# Side chains at the interface with a Fusarium RanBP2-type domain

The target is a RanBP2-type domain-containing protein from the Fusarium oxysporum species complex, and the sequence here may be just one domain of it.

Target sequence: MPFNTLTPVVRGDHTHWRCCKLINGNICDTKNPMTDKTCSVCGIDRGIRSVALASNEDMLGVLASVDSEGREMWYYSITTNGTS

The site consists of strands and adjoining loops, which a 93-residue minibinder meets mainly through its first two helices.

Starting binder: SMTLLEYALEMLPQGAFLIENARNAGERRIVRQFVYELIPDMEQLANSPEISPKIRKLLRKLIKTVKNPGSTLKDIYKVIKKLIKVAEKELNN

Backbone model:
């Protein structure tokens, strides 16, 4: 079983995030590098429900919380051994 | 772009996994907030003409359950699991 934790530590395979902003009845779904906190298309900062992606675009987990200082807690539901 | 239905079918299992794995009161609070943040998306999906009446009914039950402060994570989990099961069954038709 994968070990599932809430963690502030970004996994090494977590290279991108997917924007969850609602646009005209659809989710933006833009893939952004983790080095950018702001979506390149819609301009929002990443927030709760943003999707953690590996470089091959496999979903690794989700952004579960952001505190008042902007500290992010990620929930990784997929291990590094590739459930893709 | 991704449709709201596709998004829901991706995010609801994550909500269920979070509930299953919450280890303490602090984590349960985070998990409840995560599911609560999905509610505006679920409300818009519930008003969509493209989903089945059965899915719409379950979405509205989920919304009501999550918004009720007296509901437990177990209550929320049951609705999420049923919604996923029904949606998977409809995809196989």
């Amino acid at each position: 079983m994968p070990f599932n934790t809430l963690t502030p530590v970004v996994r090494g395979d977590h290279t991108h995030w997917r924007c969850c902003k609602l646009i005209n009845g659809n989710i933006c779904d833009t893939k952004n590098p983790m080095t950018d906190k702001t979506c390149s298309v819609c301009g929002i900062d990443r927030g709760i429900r943003s999707v953690a992606l590996a470089s091959n675009e496999d979903m690794l987990g989700v952004l579960a919380s952001v505190d008042s200082e902007g500290r992010e807690m990620w929930y990784y539901s997929i291990t590094t051994n590739g459930t893709s | 772009s991704m449709t709201l239905l596709e998004y829901a079918l991706e995010m609801l299992p994550q909500g269920a996994f979070l509930i299953e794995n919450a280890r303490n009161a602090g984590e349960r609070r985070i998990v409840r907030q995560f599911v609560y943040e999905l509610i505006p998306d679920m409300e818009q999906l519930a008003n969509s003409p493209e989903i089945s009446p059965k899915i719409r009914k379950l979405l509205r039950k989920l919304i009501k359950t999550v918004k009720n402060p007296g509901s437990t994570l177990k209550d929320i989990y049951k609705v999420i699991k049923k919604l996923i099961k029904v949606a998977e069954k409809e995809l196989n038709n």

All structures and binding outcomes here are computed, and none is measured in a laboratory. Each round edits the best design so far and is compared with it.

## Along the target's strands

Round 1. Does E27W, in helix 2, leave the target bound more firmly?

Result: Yes, far more firmly in the prediction, and the edit is kept. Binder Glu27 lies against target Leu6. Trp27 keeps that contact and reaches target Tyr75, while binder Ile30 gains target Ser65. A broad aromatic ring probably suits these largely nonpolar neighbors better than a carboxylate does.

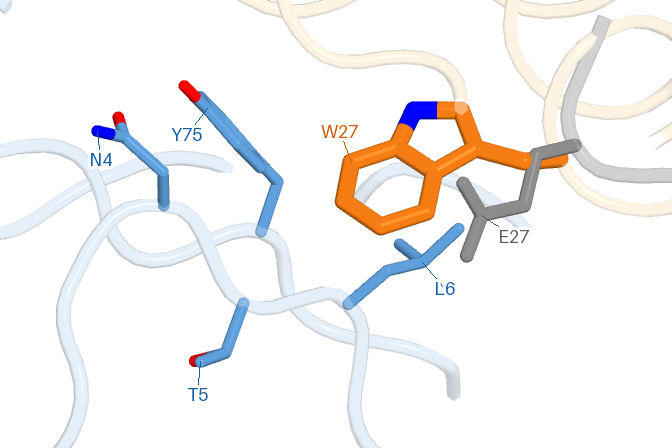
E27W near target Leu6 and Tyr75, with the old side chain gray, the new one orange and target residues blue. Dashes in these pictures mark polar contacts in a single prediction; a bond that most other predictions lack is treated as absent in the text.

Round 2. Does N21H, in helix 1, weaken or strengthen the binder's grip?

Result: It greatly weakens the predicted grip and is dropped. Binder Asn21 rests against target Asn4, and His21 does the same while adding a hydrogen bond to it. The contacts do not explain the loss.

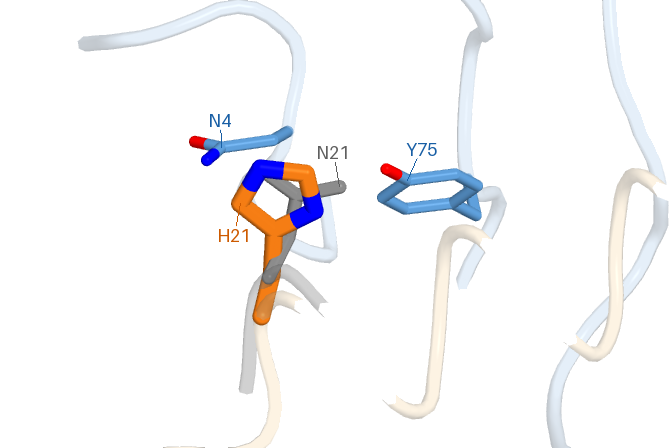
N21H with target Asn4 and Tyr75.

Round 3. Would a variant with M11Q in helix 1 and I30L in helix 2 be preferred?

Result: No, the best design so far is predicted to bind better. Binder Met11 touches target Val62, whereas Gln11 lies against target Arg49 and hydrogen-bonds to its backbone. Binder Tyr7 loses its own bond to that backbone. Binder Leu30 keeps target Leu6 and Ser65 but loses Ala64. Reduced nonpolar contact may be the cost, though neither edit can be singled out.

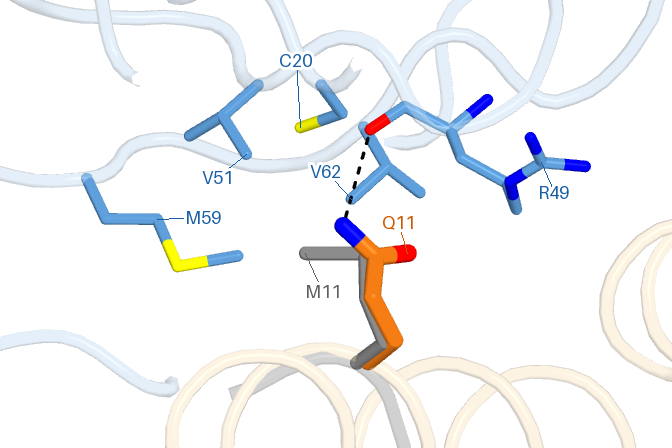
M11Q with target Arg49, Met59 and Val62.

Round 4. Would F17Q, in helix 1, bind better or worse?

Result: Neither; predicted binding is about the same, and Phe17 stays. Binder Phe17 lies against target Tyr75, and Gln17 both touches it and hydrogen-bonds to it. Tyrosine offers a ring and a hydroxyl, so it can plausibly partner either kind of side chain.

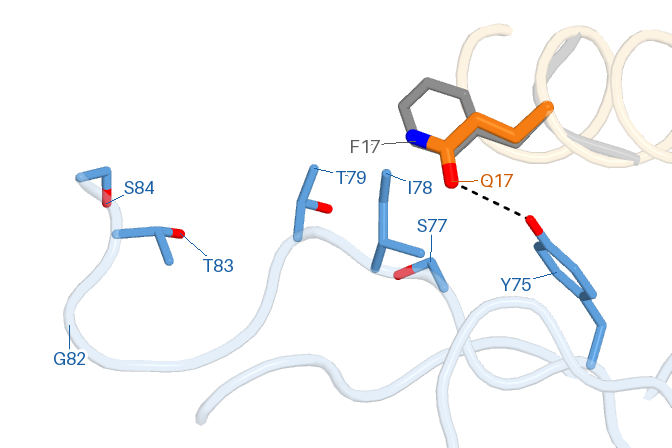
F17Q with target Tyr75 and Ser77.

Round 5. Does M11Y hold the target more firmly?

Result: No, the predicted hold is far weaker, and the edit is dropped. Binder Met11 contacts target Val62, but the tyrosine variant has no reliable placement on the target. A rigid ring may not fit where a flexible chain does.

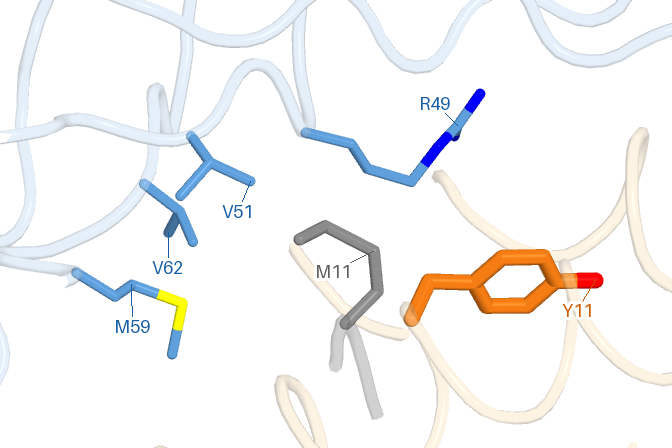
M11Y with target Arg49, Val51, Met59 and Val62.

## Helix 1 and its neighbors

Round 6. Do Y7E and Q14M, both in helix 1, weaken or strengthen the grip?

Result: They sharply weaken it in the model and are dropped. Binder Tyr7 sits against target Cys20 and Ile27 and hydrogen-bonds to Arg49. Binder Gln14 touches target Met59 and Val62 and bonds to Ser77. The variant's position is too uncertain to show new contacts. Losing the ring, the amide or both could be responsible.

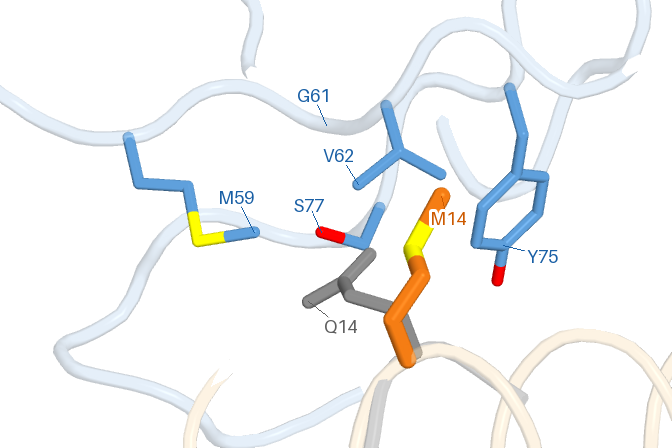
Q14M, with the variant overlaid on the earlier pose, near target Met59, Val62 and Ser77.

Round 7. Would E20D, in helix 1, be preferred for engaging the target?

Result: No, neither version is predicted to bind better, so binder Glu20 stays. Neither side chain touches the target consistently, which probably explains why shortening it while keeping its charge matters little.

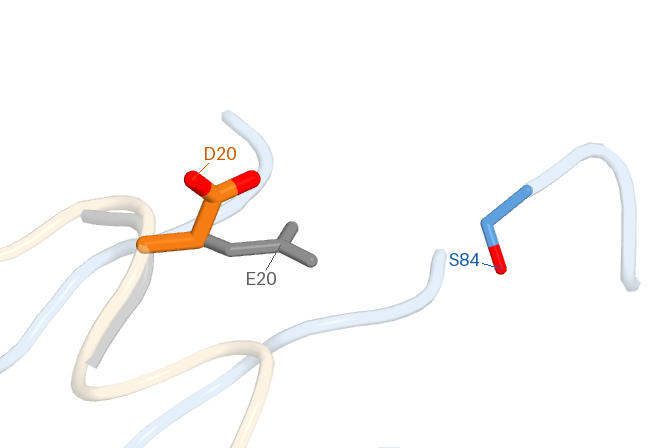
E20D with target Ser84.

Round 8. Would L4K with E10S, both in helix 1, bind better or worse?

Result: Far worse, by prediction, and both are dropped. Binder Leu4 covers target Leu22 and Ile27, while binder Glu10 forms a salt bridge with target Arg18 and touches Met59. No dependable bound arrangement emerges for the variant. It puts a charge at a nonpolar patch and removes an ion pair, and either might hurt.

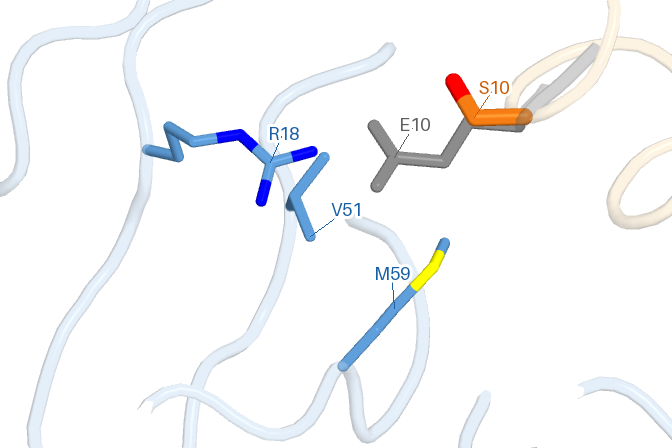
E10S, with the variant overlaid on the earlier pose, near target Arg18, Val51 and Met59.

Round 9. Do R23L, in a loop, and Q44K, in helix 2, leave the target bound more firmly?

Result: No, less firmly in the prediction, and both are dropped. Binder Arg23 only grazes target Asn4, and Leu23 has no lasting contact. Binder Lys44 touches target Leu22 as Gln44 does, while binder Leu4 loses target Ile27. That lost packing may contribute, but it cannot be traced to one edit.

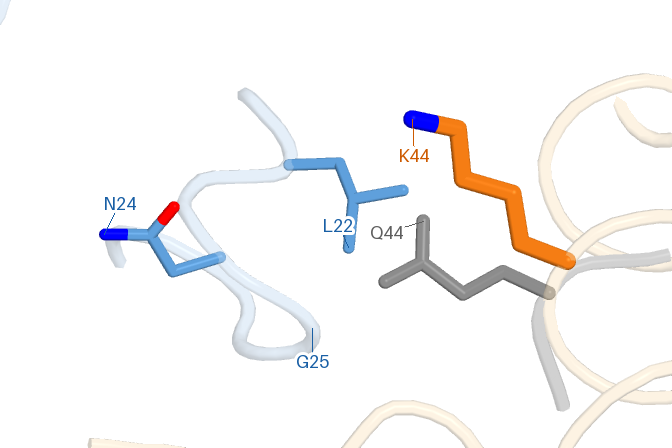
Q44K with target Leu22, Asn24 and Gly25.

## Around target Arg49

Round 10. Do Y7E and the helix 2 edit E37D weaken or strengthen the grip?

Result: They greatly weaken the computed grip and are dropped. The edits remove the binder ring that meets target Cys20, Ile27 and Arg49, and shorten binder Glu37, which touches target Ile48. The variant cannot be placed with confidence. Both Y7E variants fare badly, which casts suspicion on that edit, although it never appears alone.

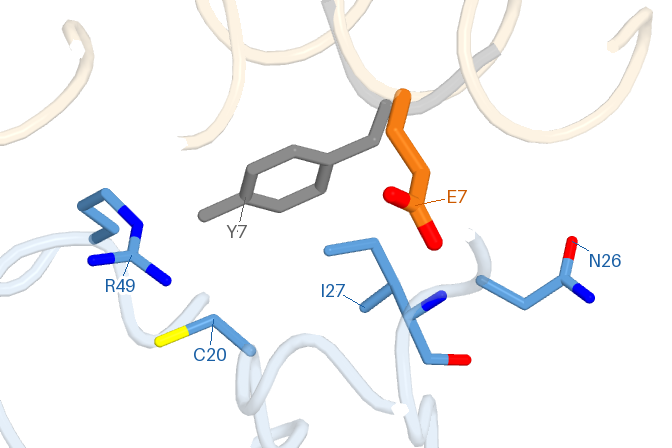
Y7E, with the variant overlaid on the earlier pose, near target Cys20, Ile27 and Arg49.

Round 11. Would Y7F with P13K, both in helix 1, be preferred?

Result: Yes, it is predicted to bind better, and both edits are kept. Binder Phe7 gives up tyrosine's hydrogen bonds but lies against target Cys20, Lys21, Leu22, Ile27 and Arg49. Binder Pro13 has no regular contact, and Lys13 just brushes target Thr83.

The binder also shifts. Its Glu10 and Gln14 gain a salt bridge and a hydrogen bond, respectively, with target Arg49, and its Met2 meets target Ile27. Both contacts with target Met59 disappear, as does binder Met11's with target Val62. Broader ring packing could help, as could removing a proline from a helix; this round cannot separate them.

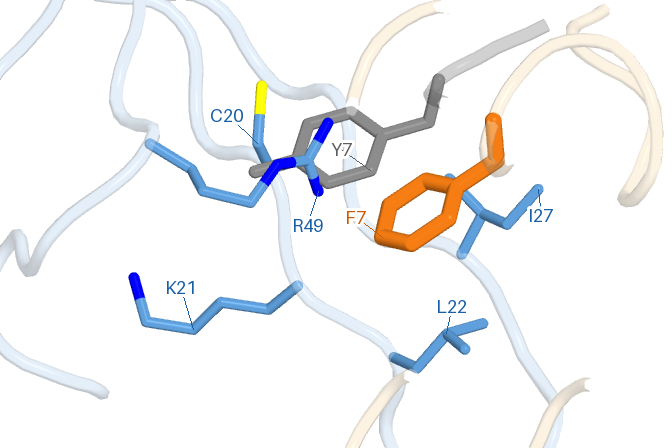
Y7F with target Cys20, Lys21, Leu22, Ile27 and Arg49.

Round 12. Would F34H with E37R, both in helix 2, bind better or worse?

Result: Far worse in the model, so both are dropped. Binder Phe34 rests on target Ile48, Arg49 and Ala64. His34 keeps the first two and hydrogen-bonds to the Ala64 backbone, while binder Arg37 touches target Ile48 as Glu37 does. A more polar ring, or a positive charge near target Arg49, could be to blame.

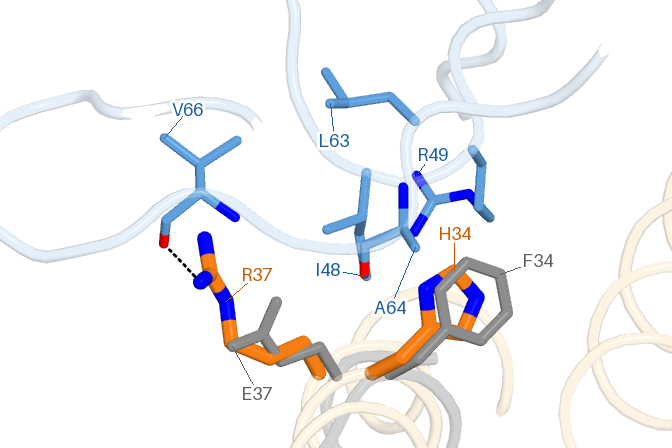
F34H and E37R with target Ile48, Arg49 and Ala64.

## From target Tyr75 to Ile27

Round 13. Does F17Q, on this newer background, hold the target more firmly?

Result: No, about as firmly by prediction, and Phe17 stays. Binder Gln17 loses phenylalanine's contact with target Ser77 but touches and hydrogen-bonds to Tyr75. The binder shifts, regaining contacts with target Met59 and Val62 while giving up some with Lys21, Leu22 and Ile27. These exchanges appear to balance.

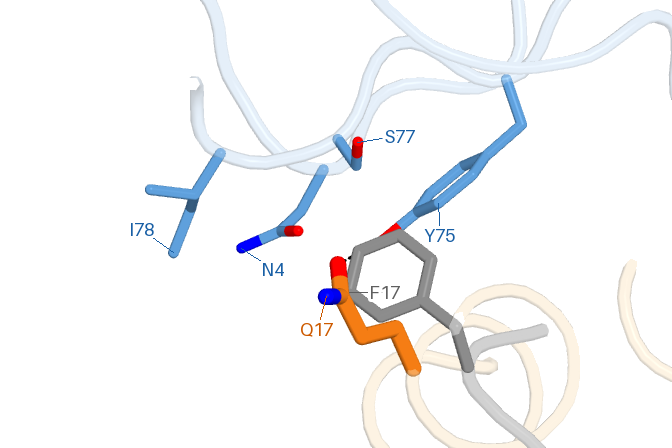
F17Q with target Tyr75 and Ser77.

Round 14. Do L4V in helix 1 and L38F in helix 2 weaken or strengthen the grip?

Result: They sharply weaken the predicted grip and are dropped. Binder Leu4 packs against target Ile27, which the shorter Val4 hardly reaches. Binder Phe38 touches target Arg49 as Leu38 does, but that arginine's salt bridge passes from binder Glu10 to Asp41. Either lost reach or added bulk may matter.

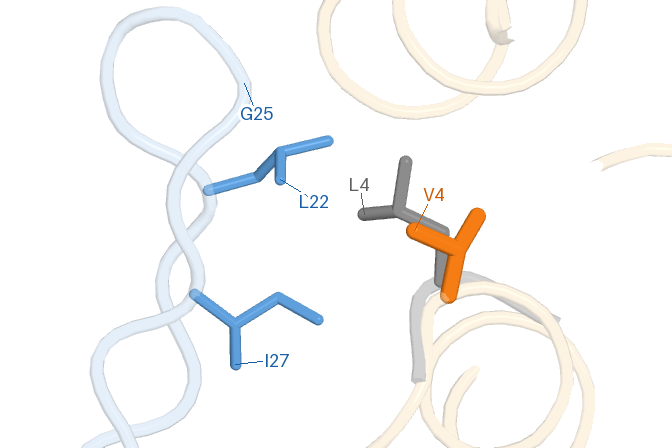
L4V with target Leu22, Gly25 and Ile27.

Round 15. Would F7Y with F17A be preferred?

Result: No, the best design so far is predicted to bind better. Binder Tyr7 keeps target Cys20 and Ile27 and hydrogen-bonds to Arg49, but loses Lys21 and Leu22. Binder Ala17 retains target Tyr75 but not Ser77. The binder shifts back toward target Met59 and Val62, and its Glu10 and Gln14 lose the bonds to Arg49 gained in round 11. Either edit might drive this.

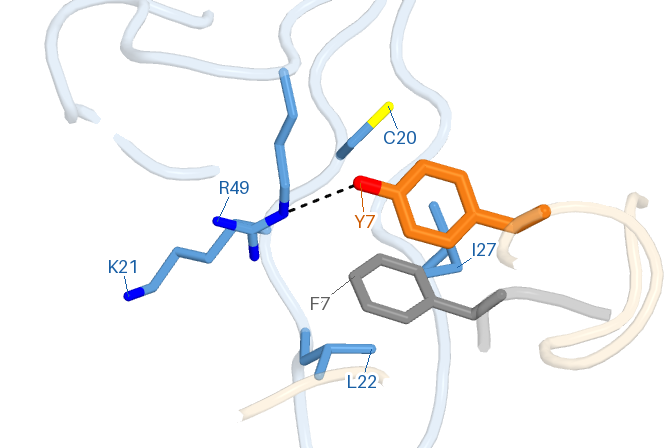
F7Y, made alongside F17A, with target Cys20, Lys21, Leu22, Ile27 and Arg49.

Round 16. Would F7Y alone bind better or worse?

Result: Neither; computed binding is about the same, and Phe7 stays. Binder Tyr7 keeps target Cys20, Lys21, Leu22 and Ile27, and hydrogen-bonds to Arg49 and the Cys20 backbone. Binder Asn21 gains a hydrogen bond to target Asn4, and binder Asp41 a salt bridge with target Arg49. Since either ring serves, F17A probably explains the loss in round 15, and P13K the gain in round 11, perhaps through a more regular helix.

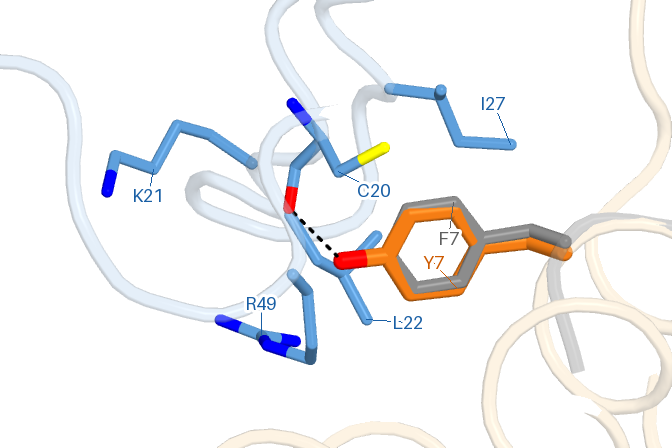
F7Y alone with target Cys20, Lys21, Leu22, Ile27 and Arg49.

## What this target wants from a binder

The best design overall carries Y7F, P13K and E27W. It is predicted to bind far better than the start, with a confidently modelled interface.

Final binder: SMTLLEFALEMLKQGAFLIENARNAGWRRIVRQFVYELIPDMEQLANSPEISPKIRKLLRKLIKTVKNPGSTLKDIYKVIKKLIKVAEKELNN

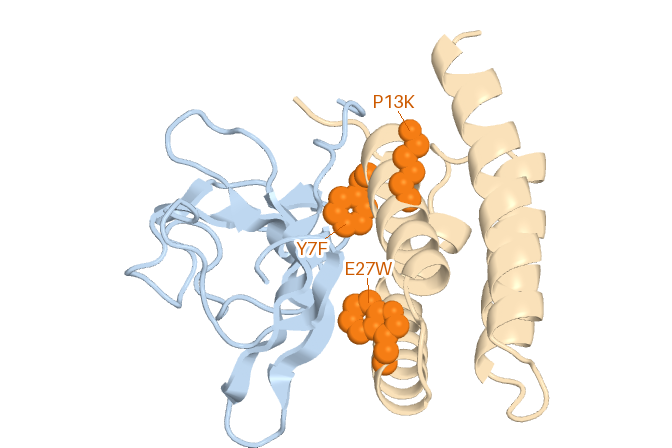
The final complex, with the target pale blue, the binder pale orange and side chains that differ from the start as orange spheres.

The predictions favor tryptophan at binder position 27, against target Leu6, and either phenylalanine or tyrosine at 7, over target Cys20 and Ile27. Binder position 17 accepts phenylalanine or glutamine beside target Tyr75, while alanine seems too small. At binder position 13, lysine appears preferable to proline despite scant contact.

The modelled interface also rests on nonpolar binder residues: Leu4 against target Ile27, and Met11, Phe34 and Leu38 around target Arg49. Binder Glu10 supplies an acid for target Arg18 and Arg49, and binder Gln14 an amide that bonds to the latter. The case for keeping these comes mostly from paired edits, so it is less certain.

The predictions disfavor tyrosine at binder position 11 and histidine at 21 and, more tentatively, charge at 4 or 7. They also give no reason to chase hydrogen bonds for their own sake, since several variants add one without improving predicted binding.